# Mutating a minibinder against FliT

The target was the flagellar protein FliT from Sporolactobacillus.

Target sequence: MSVQQIYEVTLKLKQCAEQQLSNPSIEIVKNLKTQLDLRQRLIEGLTDNYSPEEKVLGKKIVELNKEINEIMTRGKQNLIEEMNNFRHQKKSLTQYRGYNNALLNQSGSFFDRHE

Starting binder: DEFLDILEKAYSKALKAAKKSGDSSSKEYILILNLIMFLYVYEMNRAENERLDAEFEGEDDEQ

Modelled complex:
Amino acid sequence: MSVQQIYEVTLKLKQCAEQQLSNPSIEIVKNLKTQLDLRQRLIEGLTDNYSPEEKVLGKKIVELNKEINEIMTRGKQNLIEEMNNFRHQKKSLTQYRGYNNALLNQSGSFFDRHE
Amino acid sequence: DEFLDILEKAYSKALKAAKKSGDSSSKEYILILNLIMFLYVYEMNRAENERLDAEFEGEDDEQ
């Protein structure tokens, strides 16, 4: 049953997206790609006539897709932030000032953010 | 598929270079490649979701 198979792959996609959010890796991205390729082939195999059970599964898929999109969007934002943090670290090393000034402005005293 | 192969090869080469040198430019390059590879699957997922939404949400709208 193609809708059932799409539902099962969608659950697996959620698992993989959660893993990528927690611990990003190229291997998890490759697994996401594999599952998305499978889901695309299953979607292309869909027919026009759905049973009541298939309609219920379809609505669950749509709801899961919203969750997955939120998880993957958060994962995207985390990777962008990591890249920006790396650029700030690189700038600090070359300029040697470190940015204790940002901490001073926040607190009004000499306080290293310790991180 | 061919696009991801190219990115994987570039990623492997950059990782090897970073291990040899510890160069911060190599580490930044690895982060950029990781982001690009993730963005690729991110957009695949969005395209598939649009197809699935059209398939199953549309049946709800008017009955």

Every structure and binding effect here was computed, not measured.

## Trial 1: L4Q, E55M, E59Q

We began with L4Q, E55M and E59Q, and predicted affinity was essentially unchanged. In the binder's first helix, Gln4 still touched the target's Lys33. In its second, Met55 traded a hydrogen bond to the target's Tyr50 for contact with Ile43, while Gln59 reached Lys55. The starting binder remained the working design.

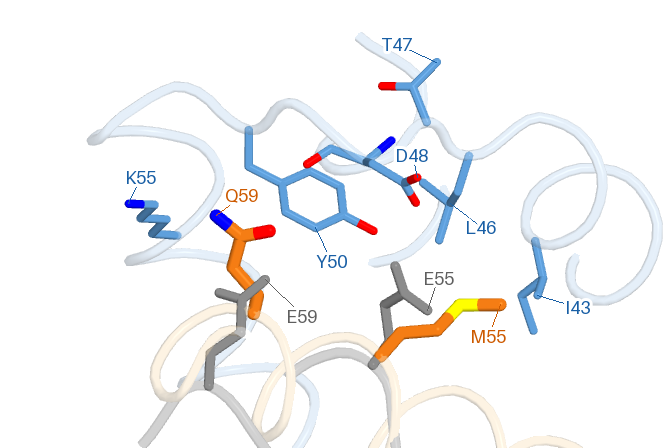
E55M and E59Q near the target's Ile43, Tyr50 and Lys55, with old side chains gray, new ones orange and target residues blue. These views use one predicted model apiece and draw its polar contacts as dashes; the text counts only contacts that most of the models share.

## Trial 2: V41L, L52R

With V41L and L52R, computed binding went down sharply. The binder's Val41 had nestled against the target's Val29, Leu32, Lys33 and Leu36, and its Leu52 against Ile6, Arg39, Ile43 and Ile61. Added bulk or charge may have upset these largely hydrophobic sites, but the mutant could not be placed reliably.

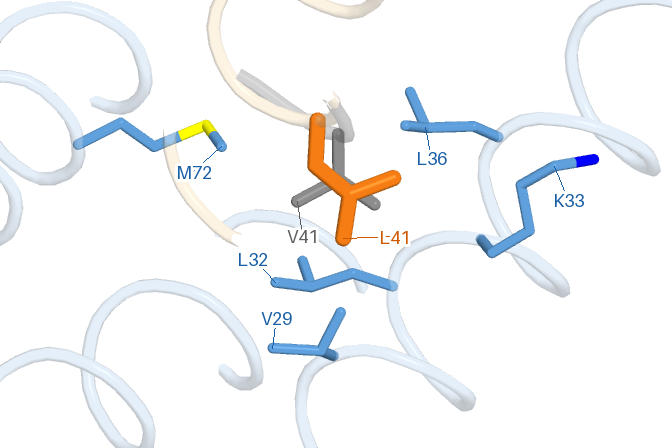
V41L among the target's Val29, Leu32, Lys33 and Leu36.

## Trial 3: L35Y, E48Q, E59T

L35Y, E48Q and E59T left predicted affinity about level. The binder's larger Tyr35 added contacts with the target's Lys76 and Met83. Gln48 exchanged a salt bridge to the target's Arg39 for hydrogen bonds, while Thr59 lost touch with Tyr50. Gains and losses may have cancelled.

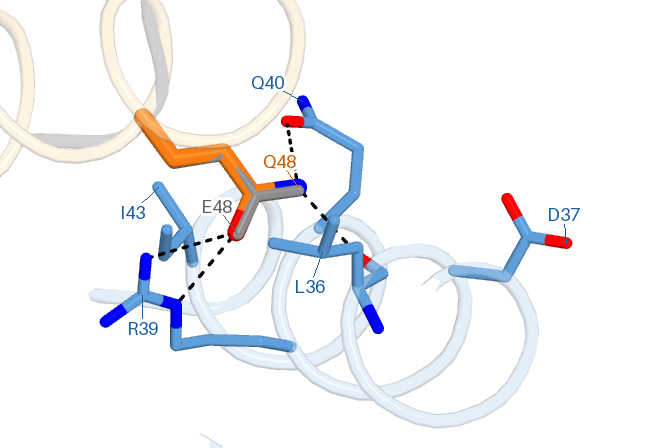
E48Q beside the target's Leu36, Arg39 and Gln40.

## Trial 4: L4F, E48Q

When L4F accompanied E48Q, predicted affinity increased. The binder's Phe4 reached the target's Val29 as well as Lys33. Gln48 hydrogen-bonded to the target's Arg39, Gln40 and Leu36 backbone; unlike glutamate, its amide can both donate and accept. Either mutation could have helped, and both entered the working design.

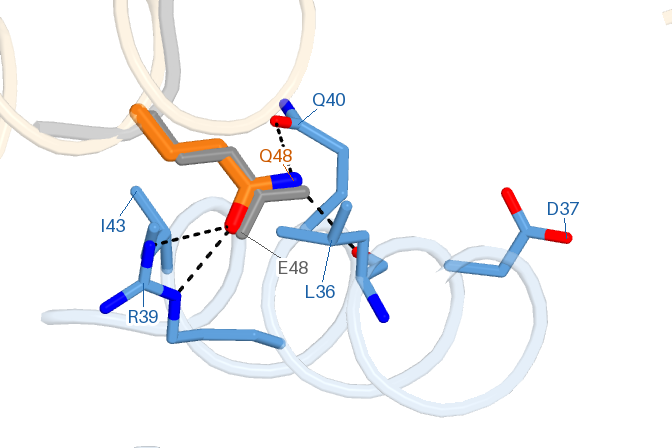
E48Q with the target's Leu36, Arg39, Gln40 and Ile43.

## Trial 5: L35V, Y42F, L52R

L35V, Y42F and L52R were far inferior by the score. The binder's shorter Val35 lost the target's Ile80, and Phe42, lacking a hydroxyl, lost the hydrogen bond to Thr73. Arg52 kept only the target's Ile43, giving up Ile6 and Arg39. A positive charge plausibly sat poorly so near that arginine.

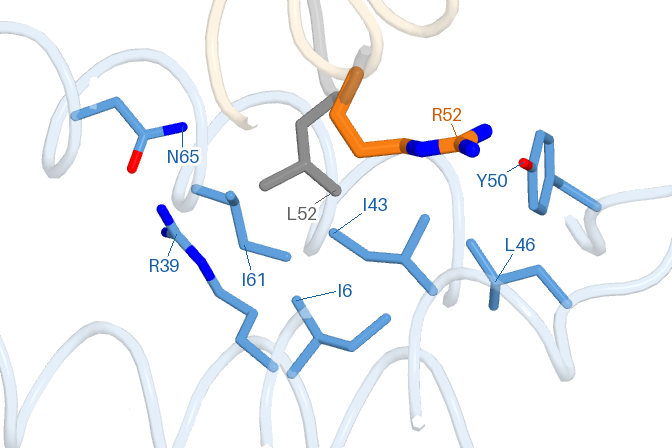
L52R near the target's Ile6, Arg39 and Ile43.

## Trial 6: E8Y, L31V, L52T

Predicted affinity was lower with E8Y, L31V and L52T. The binder's Tyr8 gained the target's Ile26 but gave up a salt bridge to Lys30, and Val31 added Met83. Thr52 hydrogen-bonded to the target's Asn65 but let go of Ile6 and Arg39, perhaps too small to fill leucine's place.

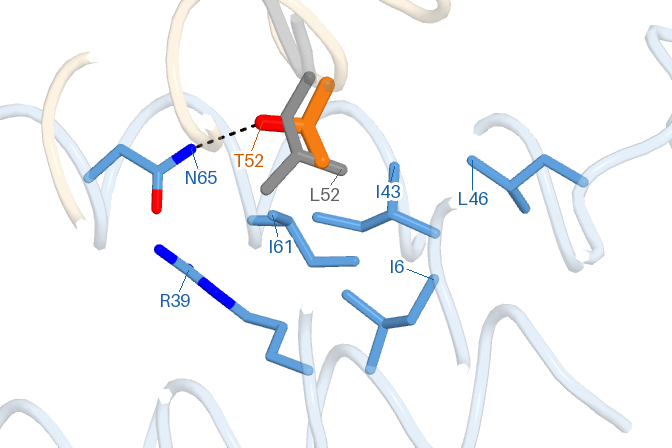
L52T near the target's Ile6, Ile43 and Asn65.

## Trial 7: E8I, F38L, Y40W

Next came E8I, F38L and Y40W, and computed binding went down. The binder's Phe38 had spanned the target's Gln20, Met72, Gly75, Lys76 and Leu79; leucine kept only Lys76, suggesting that the broad ring mattered. Ile8 also lost the salt bridge to the target's Lys30, and Trp40 merely grazed Lys33.

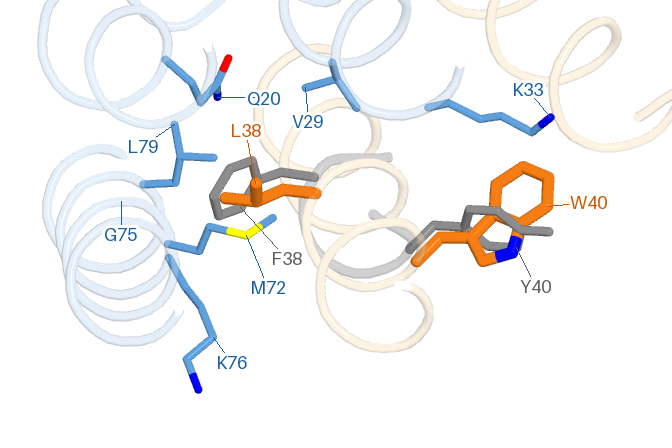
F38L and Y40W with the target's Gln20, Lys33, Met72, Lys76 and Leu79.

## Trial 8: Y42E, N49S

Y42E and N49S decreased predicted affinity. The binder's Glu42 formed a salt bridge with the target's Lys76 but lost Thr73, and the shorter Ser49 no longer hydrogen-bonded to Arg39 or Asn65. Apparently the new charge pair could not repay those losses.

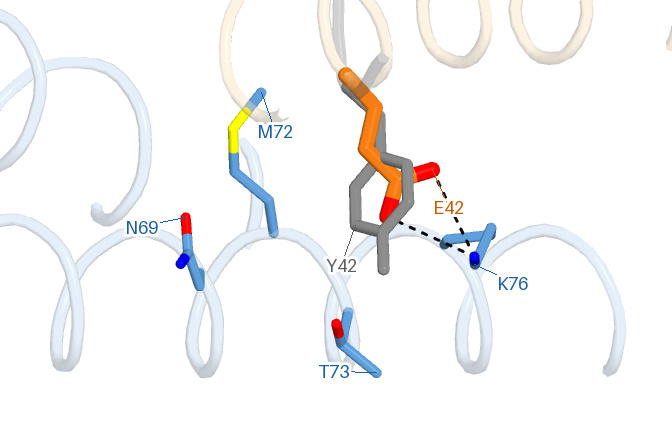
Y42E beside the target's Met72, Thr73 and Lys76.

## Trial 9: S24Y, Q48T, N49Y

For S24Y, Q48T and N49Y, predicted affinity was much lower. The binder's Tyr24 gained the target's Phe86, but Thr48 and Tyr49 lost their predecessors' hydrogen bonds, including those to Arg39. Tyr49 lay against the target's Lys66 instead, and the whole binder shifted, so blame was hard to assign.

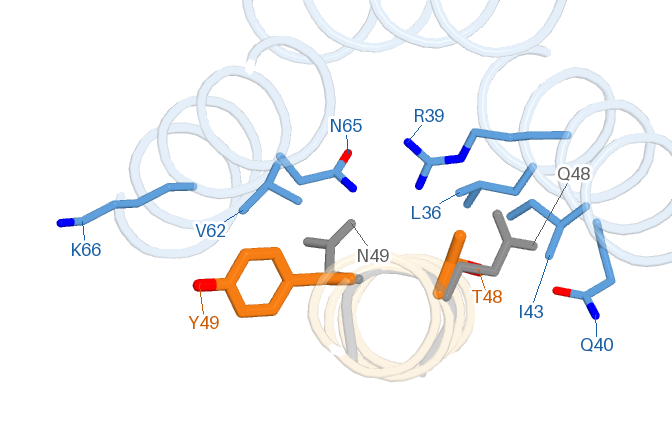
Q48T and N49Y near the target's Arg39, Gln40, Asn65 and Lys66.

## Trial 10: Q48V, E62D

Computed binding went down steeply with Q48V and E62D. The binder's Val48 made no hydrogen bonds and only brushed the target's Arg39, Gln40 and Ile43. Like threonine, it probably lacked the reach of glutamate or glutamine. In the binder's tail, Asp62 also lost a salt bridge to the target's Lys55.

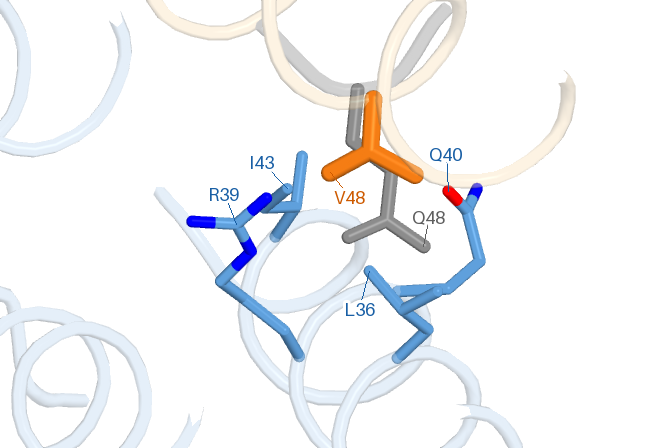
Q48V facing the target's Arg39, Gln40 and Ile43.

## Trial 11: S24L, S25D, N34S

S24L, S25D and N34S gave higher predicted affinity. At the start of the binder's second helix, Leu24 added hydrophobic contact with the target's Phe86, and Asp25 formed a salt bridge with Lys90. Ser34 gave up only faint contacts. The first two offered a plausible explanation, though neither was tested alone, and all three joined the working design.

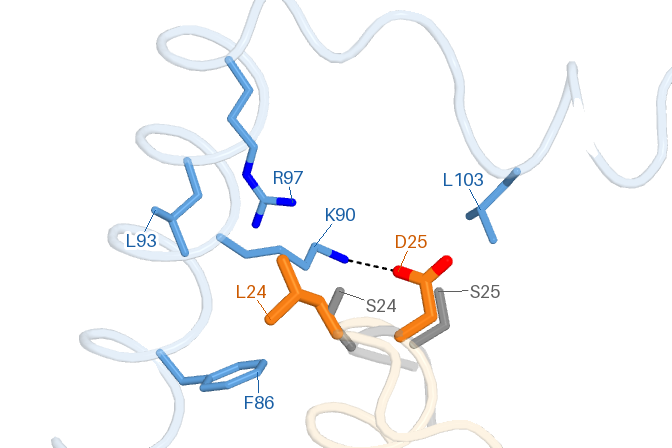
S24L and S25D near the target's Phe86 and Lys90.

## Trial 12: F4M, E8H, Y40E

F4M, E8H and Y40E proved inferior by the score. The binder's Met4 lost the target's Val29, His8 traded the Lys30 salt bridge for contact with Ile26, and Glu40 left Lys33. Replacing both aromatic rings may have left this patch too thinly covered.

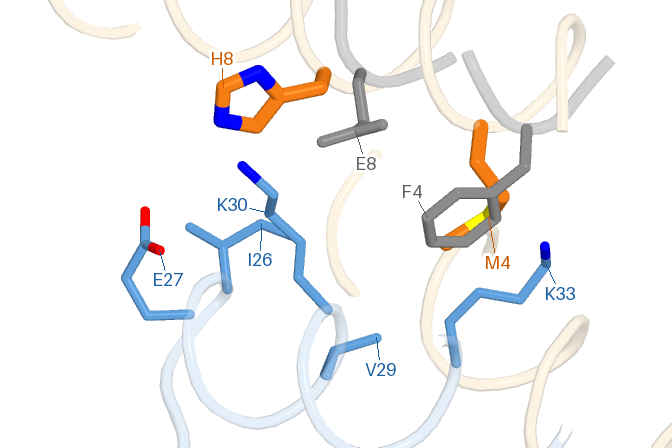
F4M and E8H near the target's Ile26, Val29, Lys30 and Lys33.

## Trial 13: K19R, K27A, M44Q

After K19R, K27A and M44Q, computed binding held steady. The binder's position 19 still had no lasting partner, and Ala27 still touched the target's Phe86. Gln44 swapped contact with the target's Lys33 for a hydrogen bond to Asp37, seemingly an even trade. None was kept.

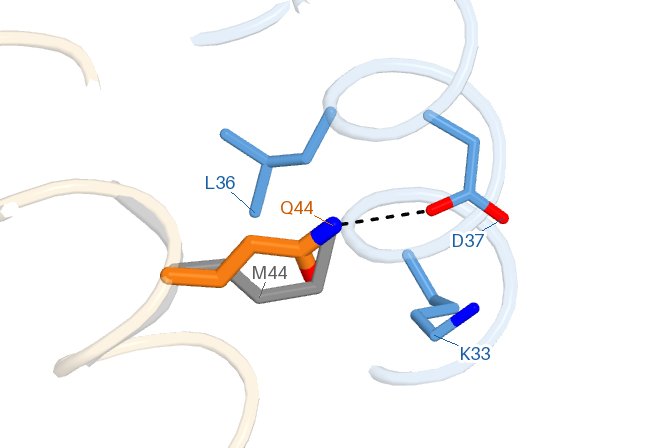
M44Q beside the target's Lys33, Leu36 and Asp37.

## Trial 14: L31M, I32E, L35Y

L31M, I32E and L35Y made little difference to predicted affinity. The binder's Met31 added the target's Met83, Glu32 formed a salt bridge with Arg87, and Tyr35 spread onto Lys76 and Leu79. The contacts did not explain why no gain followed, and the working design stood.

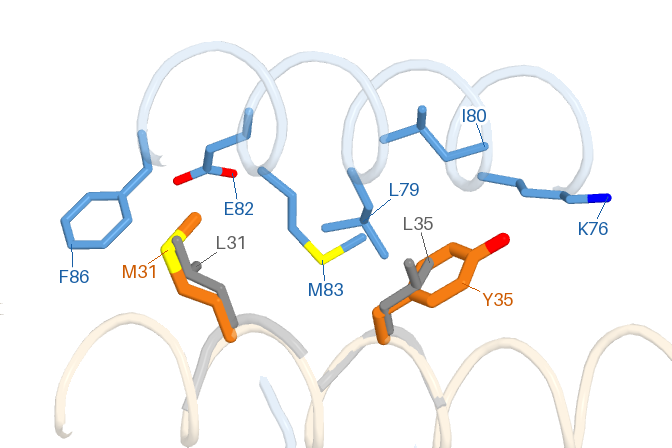
L35Y and L31M along the target's Lys76, Leu79, Met83 and Phe86.

## Trial 15: V41F, L52M, F56H

With V41F, L52M and F56H, predicted affinity decreased greatly. The binder's Phe41, though larger, lost the target's Leu32; Met52 exchanged Arg39 for Ile61; and the more polar His56 lost Val3. Neighboring binder residues also left the target's Lys33 and Lys76, hinting that the ring at 41 wedged the helices apart.

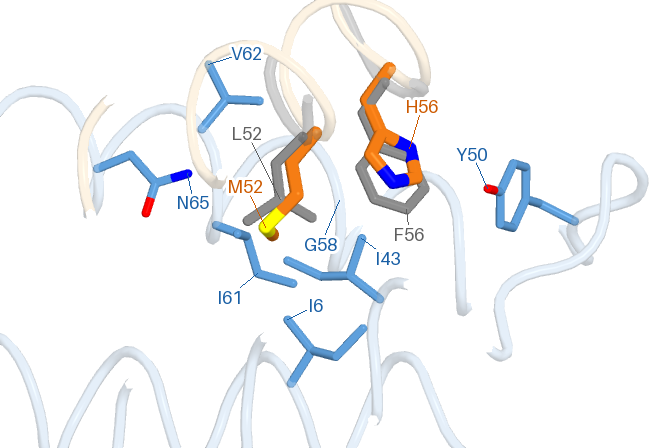
L52M and F56H near the target's Ile6, Ile43, Tyr50 and Ile61.

## Trial 16: L31M, F56W

The pair L31M and F56W was comparable to the working design by the score. The binder's Met31 again reached the target's Met83, and the larger Trp56 added Leu46 and Ile61. Gln48 lost its hydrogen bond to the target's Gln40, possibly offsetting those gains. Neither mutation was kept.

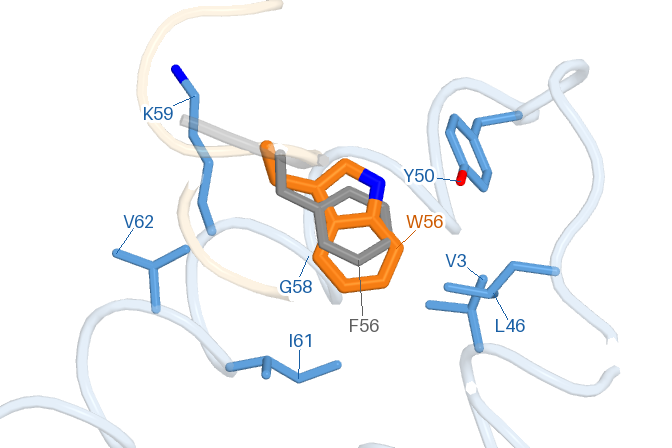
F56W among the target's Val3, Leu46, Tyr50 and Ile61.

## Trial 17: D1S, E8T, Y11H

D1S, E8T and Y11H left computed binding roughly where it was. The binder's Ser1 shed both a salt bridge to the target's Lys33 and a like-charge approach to Asp37. Thr8 lost the Lys30 salt bridge, while His11 still touched the target's Ile26. Those bridges thus seemed dispensable, cautioning us against blaming position 8 for earlier declines. The working design stayed.

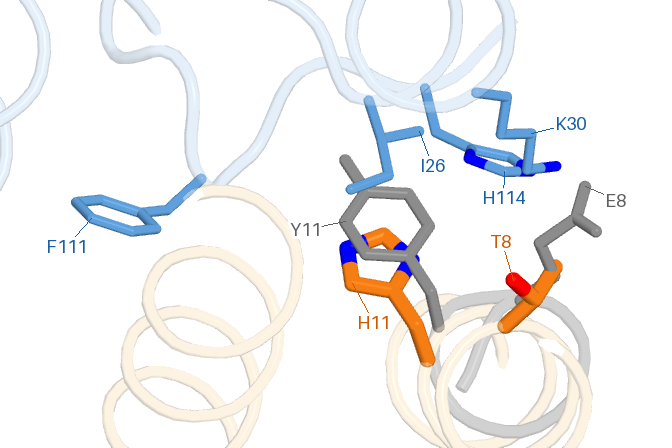
Y11H and E8T near the target's Ile26 and Lys30.

## What FliT wants from a binder

The best design came from trial 11 and carried L4F, S24L, S25D, N34S and E48Q. Its predicted affinity was far higher than the starting binder's, and its interface was modelled with confidence.

Final binder: DEFFDILEKAYSKALKAAKKSGDLDSKEYILILSLIMFLYVYEMNRAQNERLDAEFEGEDDEQ

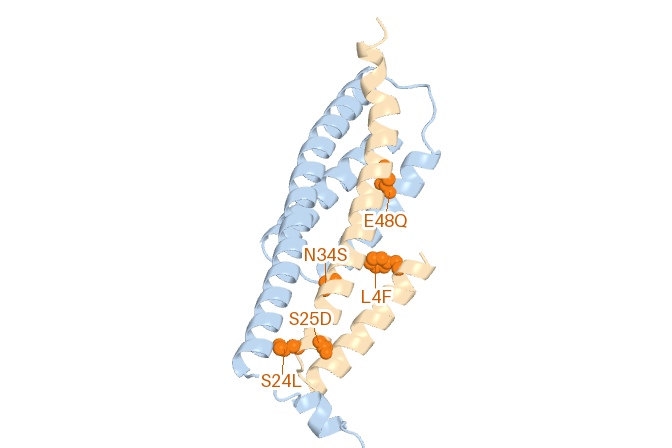
The final complex, with the target pale blue, the binder pale orange and the mutated side chains as orange spheres.

Since mutations always came in groups, our lessons for single positions were inferences. The predictions favored a close hydrophobic fit along the binder's second helix: Phe38 across the target's Met72 and Leu79, compact Val41 against Leu32 and Leu36, Leu52 beside Ile6 and Ile43, and a large aromatic at 56 by Tyr50.

Between these, they favored well-placed hydrogen bonds, from the binder's Asn45, Gln48 and Asn49 to the target's Arg39, and from its Tyr42 to the target's Thr73. Toward the edges, they favored the binder's Phe4 against the target's Val29, and its Leu24 and Asp25 by the target's Phe86 and Lys90.

The changes to avoid, by these predictions, were extra bulk at binder position 41, a smaller side chain at 38, short branched residues at 48, and replacement of Tyr42, Asn49 or Leu52. Extra contacts at 31, 32 and 35 brought no clear computed benefit.